The target was very short patch repair endonuclease, an enzyme that nicks DNA at T:G mismatches. Its binding site combined a helical stretch rich in arginine and lysine with a cluster of aromatic side chains and the adjoining loops.

Target sequence: MADSLSPEGRSQLMSRVRGKGNQSTEMRMIAILRDAGITGWRRNQDLAGRPDFLFRPERVALFVDGCFWHGCPKCYRRPKSNQAFWDEKIRKNTARDRAVNRELKRKGWIVVRVWEHELKAPGKVAGKIRRALSRS

The starting design was a helical minibinder of 76 residues: MSGFEKAEMILSLFDDPQFKKFAKENSKMVDFLLEVMGKSFEKYINGKLSEEDLEDVAGIVFNAFDDEFGEWLKNQ

Structure prediction before any mutation:
């Protein structure tokens, strides 16, 4: 814990936080997919933007976006201080999201983005995914 | 906002040179708050803290940083 202030210690903690957060989000989405009988998905694939899930036959790329980091219009609240710093972080992330979407679409992928808060409404999420899968 | 996102926000502050300066000038407080967050995360990993409790602790830590750094910025 004393090493948490070192660059190395903070980097290790960040890696662990991101890894566990990704795992938690993936488990929630897997539960939704299983409960809806949606199969054929794969995780941890090399594709532009590293989608959370891929449906290769249907060429659907699925992202589960954190509401803060990806600027969810419903959930995002600017922190009270240092607003220019946070605005720039969010701007960079949303610009990257748009670029990833364009690249995947050029390569023939249908892109589906789901907000993390939307996972609380699994039926709506499943419906969105099924529509994308049927358009392929 | 999940506790994981809040923890990521806290750690990302160290990308900001002004926050680094603040942290050097306030190292006891910053070290303590990072220790609280890290110990809470370890308890969560070990099944001794709920995800909801992790979210609450991360929120308290982030708000403390946001308040103190915000006040520090007013005096720069």
């Amino acid at each position: 814990m004393a090493d948490s202030l070192s660059p190395e210690g903070r980097s290790q903690l960040m890696s662990r936080v991101r890894g566990k957060g990704n795992q938690s989000t993936e488990m929630r989405m897997i539960a939704i997919l299983r409960d809806a009988g949606i199969t054929g998905w794969r995780r941890n694939q090399d594709l532009a933007g590293r989608p959370d899930f891929l449906f290769r036959p249907e060429r659907v790329a699925l992202f589960v976006d954190g509401c803060f980091w990806h600027g969810c219009p419903k959930c995002y609240r600017r922190p009270k201080s240092n607003q220019a710093f946070w605005d720039e972080k969010i701007r960079k992330n949303t610009a990257r999201d748009r670029a990833v979407n364009r690249e995947l679409k050029r390569k023939g992928w249908i892109v589906v983005r789901v907000w993390e808060h939307e996972l609380k409404a699994p039926g709506k999420v499943a419906g969105k995914i099924r529509r994308a899968l049927s358009r392929s | 906002m999940s506790g994981f996102e809040k923890a990521e926000m806290i750690l990302s502050l160290f990308d900001d040179p002004q926050f680094k300066k603040f942290a050097k000038e306030n190292s006891k407080m910053v070290d303590f708050l990072l220790e609280v967050m890290g110990k809470s995360f370890e308890k969560y990993i070990n099944g001794k803290l709920s995800e909801e409790d992790l979210e609450d602790v991360a929120g308290i830590v982030f708000n403390a940083f946001d308040d103190e750094f915000g006040e520090w910025l007013k005096n720069q």

All structures and effects on binding described here were computed, and none has been tested experimentally.

In the starting model, the binder's first helix lay against target Met14, Val17 and Arg18 and the aromatic residues Phe68, Trp69 and Trp86. Its third helix met the target's N-terminal region, and its fourth met the loop from Pro79 to Asn82. Each mutant was built on the best design so far and compared with it.

The first mutant, E8M, was strongly disfavored by the calculation. Binder Glu8 had rested against target Met14, formed a salt bridge with Arg18 and hydrogen-bonded to Trp69. Methionine cannot reproduce those polar interactions, which may explain why the mutant could not be placed reliably on the target.

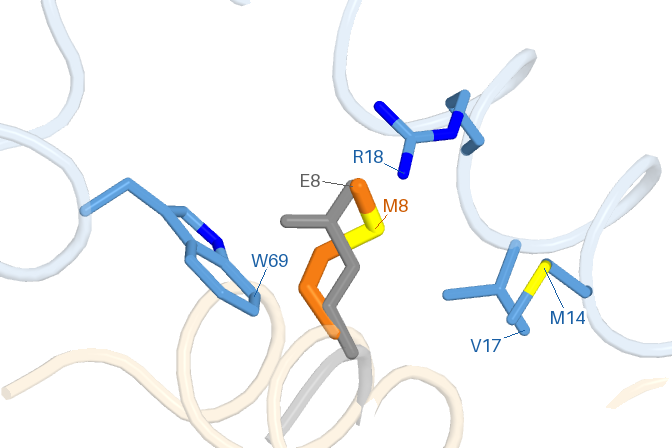
E8M is shown with the old side chain in gray, the new one in orange, and target Met14, Val17, Arg18 and Trp69 in blue. In every panel, a dashed line is a polar contact in that particular model; only those that persist from model to model count as bonds in the text.

Pairing I45K with L73Y was also heavily disfavored. Binder Ile45 had only grazed target Arg16, as Leu73 had grazed target Asn82. No dependable complex emerged, and such marginal contacts did not explain why.

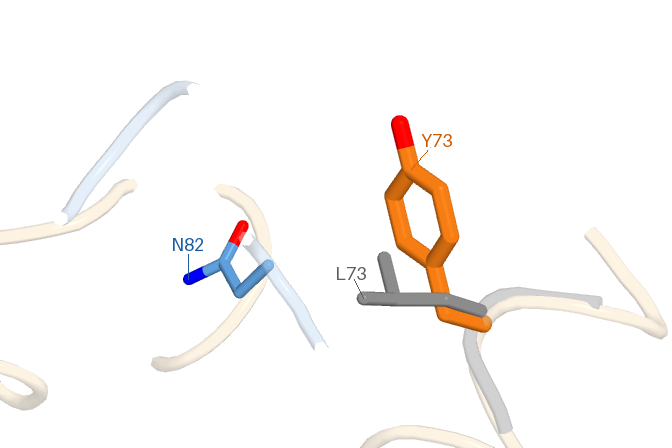
L73Y is overlaid on the earlier design's pose beside target Asn82.

The calculation strongly disfavored D66H. In the fourth helix, binder Asp66 had hydrogen-bonded to the backbone of target Lys80 and Ser81 and to the Ser81 side chain. A compact carboxylate suits such a loop, and the bulkier histidine probably could not substitute, although its placement was uncertain.

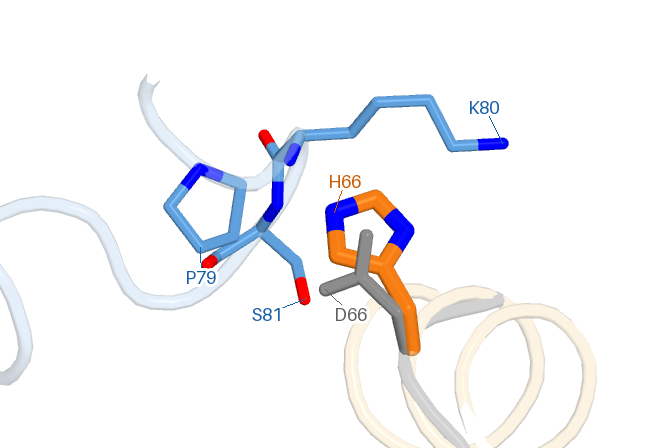
D66H is overlaid on the earlier design's pose near target Pro79, Lys80 and Ser81.

F41L with D67M was disfavored, though less severely. Binder Phe41 had covered target Arg16, Val17 and Lys20, while Asp67 had formed a salt bridge with target Lys80. Losing either the ring or the charge could have mattered, and there was no trustworthy pose to consult.

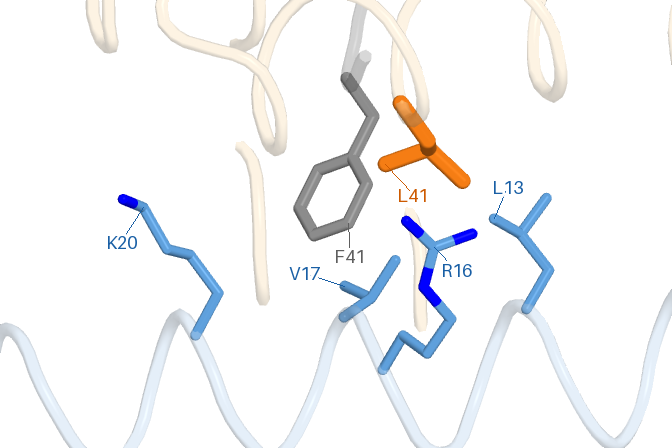
F41L appears with target Leu13, Arg16, Val17 and Lys20.

F14M was disfavored by a wide margin. Binder Phe14 had lain against target Arg10, and a flexible methionine may be a poor replacement for a flat ring beside arginine. The mutant's binding mode remained unresolved.

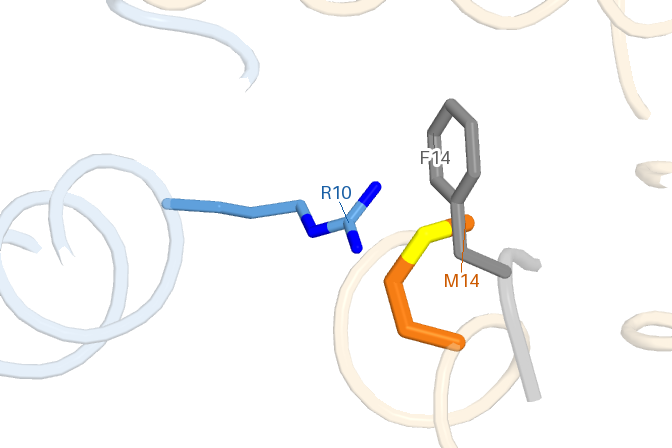
F14M is shown next to target Arg10.

S12E, too, was sharply disfavored. Binder Ser12 had lightly brushed target Met14, Trp69, Phe85, Trp86 and Lys89. The mutant gave no reliable pose, but a long, charged side chain plausibly fitted badly in these largely nonpolar surroundings, despite the nearby lysine.

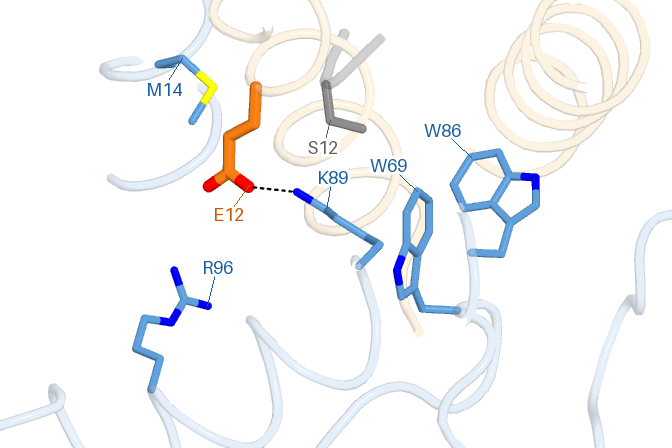
S12E is shown among target Met14, Trp69, Trp86, Lys89 and Arg96.

The calculation heavily disfavored N63E. Binder Asn63, in the fourth helix, had made no consistent contact with the target, so the contacts left both the result and the mutant's uncertain placement unexplained.

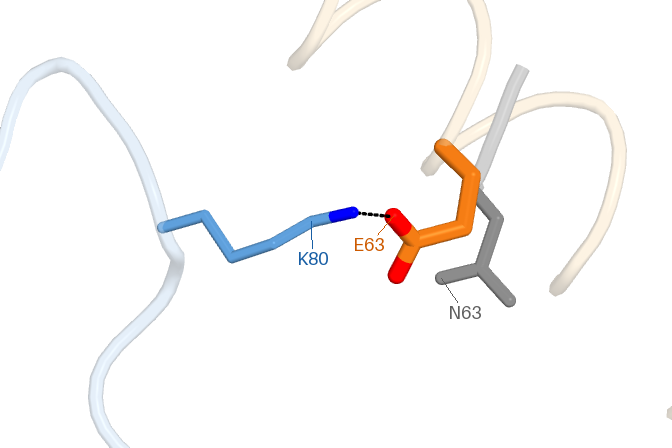
N63E is shown with target Lys80.

Together, L11R and F62N were strongly disfavored. Binder Leu11 had nestled against target Arg10, Leu13 and Met14, and Phe62 against target Pro79 and Trp86. Both mutations made a hydrophobic contact residue polar, one adding positive charge beside an arginine, so either might account for the lack of a convincing complex.

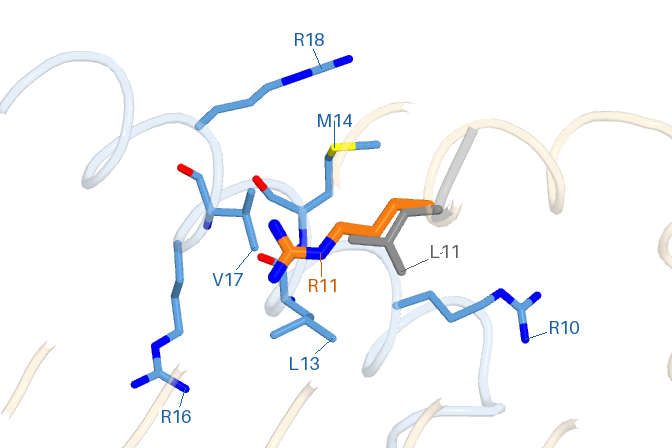
L11R is overlaid on the earlier design's pose among target Arg10, Leu13, Met14 and their neighbors.

F14W was markedly disfavored and yielded no dependable pose. Tryptophan kept an aromatic ring available for target Arg10, so aromaticity alone seemed insufficient. Taken with F14M, this suggested that phenylalanine's particular size and shape suited the position.

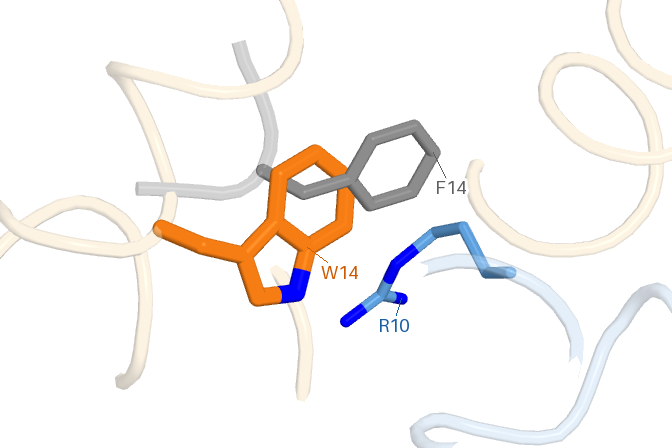
F14W appears beside target Arg10.

The double mutant of M9L and S12A was greatly disfavored. Binder Met9 had fitted among target Phe68, Trp69 and Trp86, where branched leucine might sit less easily, while alanine removed the hydroxyl of binder Ser12. The mutant's placement was unclear, and the two effects could not be separated.

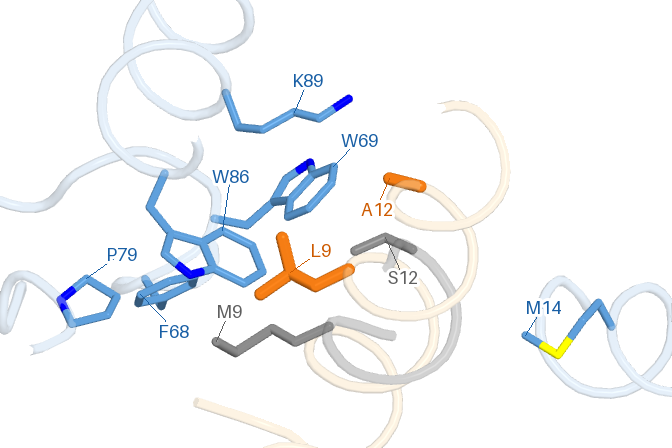
M9L and S12A are shown with target Met14, Phe68, Trp69, Pro79, Trp86 and Lys89.

A7I, again made on the starting design, was strongly favored by the calculation. Like alanine, binder Ile7 touched target Val17, but it offered more hydrophobic surface. Binder Phe4 also gained contact with Val17, and Ile45 with target Lys20, suggesting a snugger fit across this patch. The mutant became the best design so far, and Ile7 was carried forward.

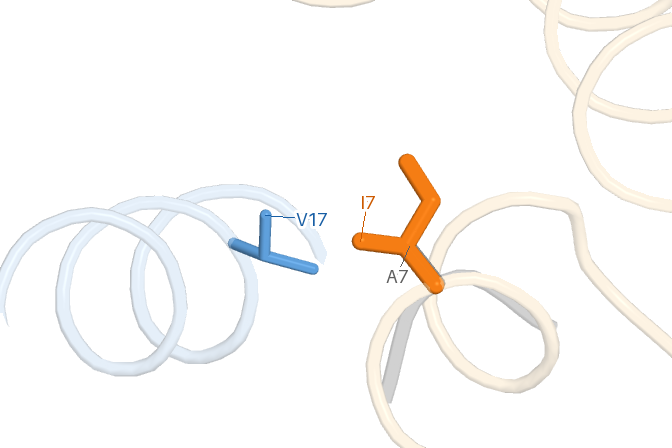
A7I is shown beside target Val17.

Adding F4I and F41L was heavily disfavored. Binder Phe4 had spanned target Val17, Lys20, Gly21 and Ser24, and Phe41 had covered target Leu13, Arg16, Val17 and Lys20. The smaller aliphatic side chains probably covered this helical surface less well, and no reliable complex was obtained. Neither mutation was ever tested alone.

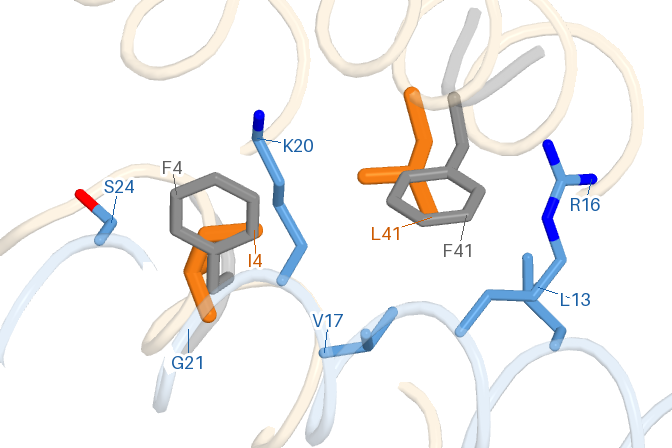
F4I and F41L appear with target Leu13, Arg16, Val17, Lys20, Gly21 and Ser24.

The calculation strongly disfavored E8K. Binder Lys8 still lay against target Met14, Arg18 and Trp69, but the salt bridge and hydrogen bond were gone. Nearby, binder Glu5 lost its packing against target Phe68 and its hydrogen bond to the Trp69 backbone. Together with E8M, this implied that the position needed the carboxylate itself.

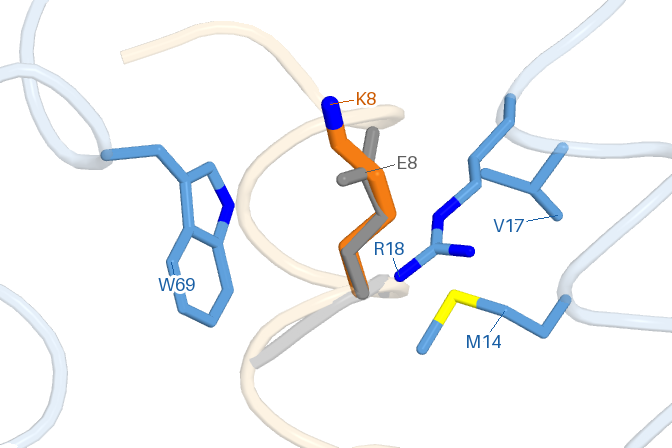
E8K is shown with target Met14, Val17, Arg18 and Trp69.

S12T combined with G38E was favored. Where serine had made only glancing contact, binder Thr12 settled against target Trp69, Phe85, Trp86 and Lys89, perhaps because one extra methyl group filled space without adding charge. In the third helix, Gly38 had scarcely reached target Met1, whereas Glu38 lay against target Met1 and Leu13 and hydrogen-bonded to Ser4. Either mutation could have been responsible, and both joined Ile7 in the best design so far.

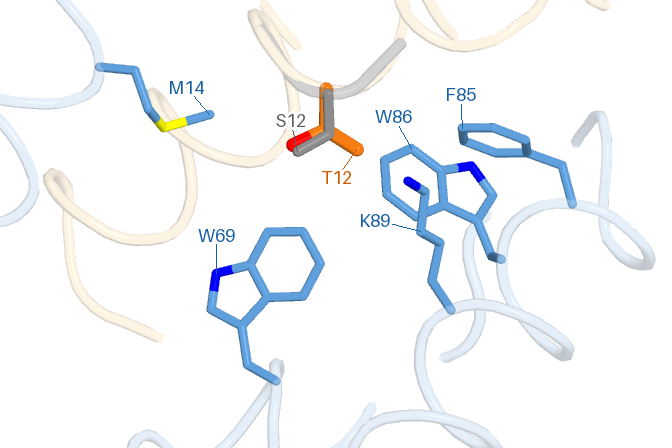
S12T is shown among target Met14, Trp69, Phe85, Trp86 and Lys89.

M9Y with F14E was disfavored by a large margin. Binder Tyr9 kept target Phe68 and Trp86 but exchanged Trp69 for Pro79. Binder Glu14 gained a salt bridge with target Arg10, and Leu73 reached target Ser81. However, binder Thr12 lost target Trp69, and Asp15 lost both its contact with target Phe85 and its salt bridge to Lys89. Disruption around the aromatic cluster may have outweighed the new charge pair.

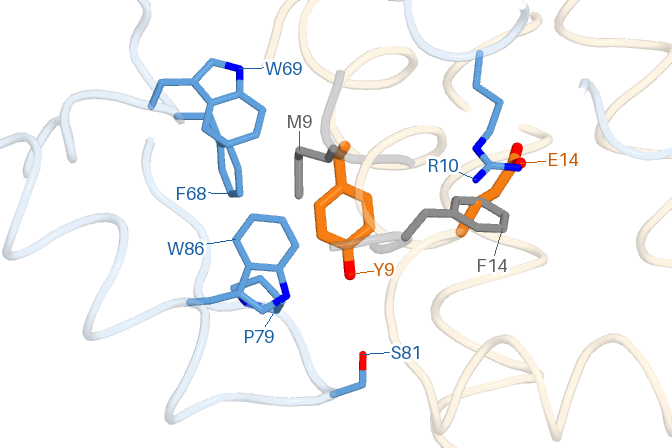
M9Y and F14E appear with target Arg10, Phe68, Trp69, Pro79, Ser81 and Trp86.

The calculation was essentially indifferent to L13M with E35K, and neither was kept. Binder Met13 touched target Trp86 as leucine had, while position 35 made no lasting target contact with either charge. Binder Leu73 lost its contact with target Asn82 at no evident cost.

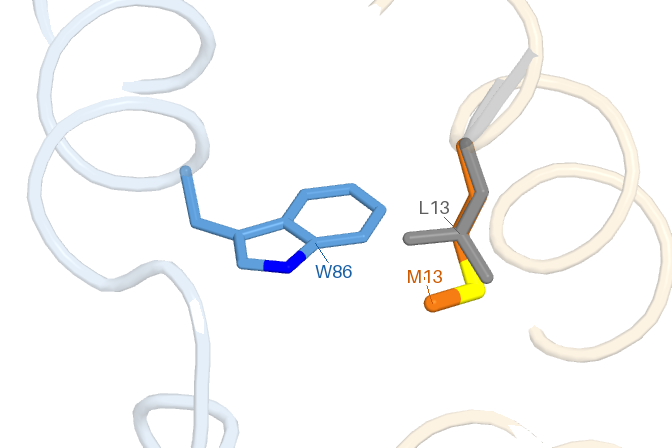
L13M, from the double mutant, is shown beside target Trp86.

On its own, L13M was likewise neither favored nor disfavored, so leucine stayed. Methionine again preserved the contact with target Trp86, although binder Phe62 lost its own contact with that ring. Either hydrophobic side chain apparently served at this position.

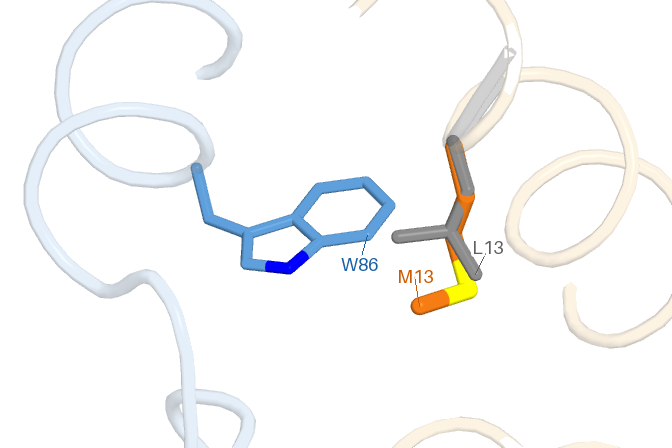
L13M alone is shown beside target Trp86.

The best design overall carried A7I, S12T and G38E. It was strongly favored over the starting design, and its interface was predicted with confidence.

Final sequence: MSGFEKIEMILTLFDDPQFKKFAKENSKMVDFLLEVMEKSFEKYINGKLSEEDLEDVAGIVFNAFDDEFGEWLKNQ

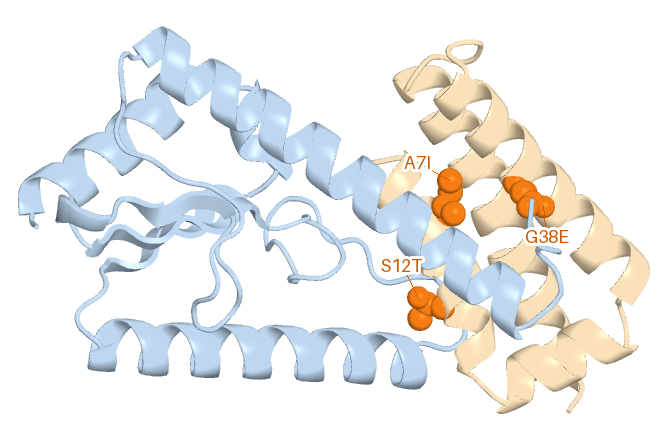
The final complex is shown with the target in pale blue, the binder in pale orange, and the side chains that differ from the start as orange spheres.

Against this target, the predictions favored a first helix that combined close hydrophobic packing with well-placed acids. On the binder, that meant isoleucine at position 7 against target Val17, glutamate at 8 for target Arg18 and Trp69, and phenylalanine at 14 beside target Arg10. In the fourth helix, they favored keeping Asp66 against the target's Lys80 and Ser81. Binder Thr12 at the aromatic cluster and Glu38 near the target's N terminus were favored as a pair. The case for keeping binder Phe4, Met9, Leu11, Phe41 and Phe62 as packing residues rested only on double mutants, while position 13 accepted leucine or methionine.

The predictions argued against replacing the acids at binder positions 8 and 66, putting glutamate at 12 or 63, or exchanging the interface phenylalanines for smaller side chains. Although the site was rich in positive charge, an added acid was no guarantee of better predicted binding, even when it formed a new salt bridge.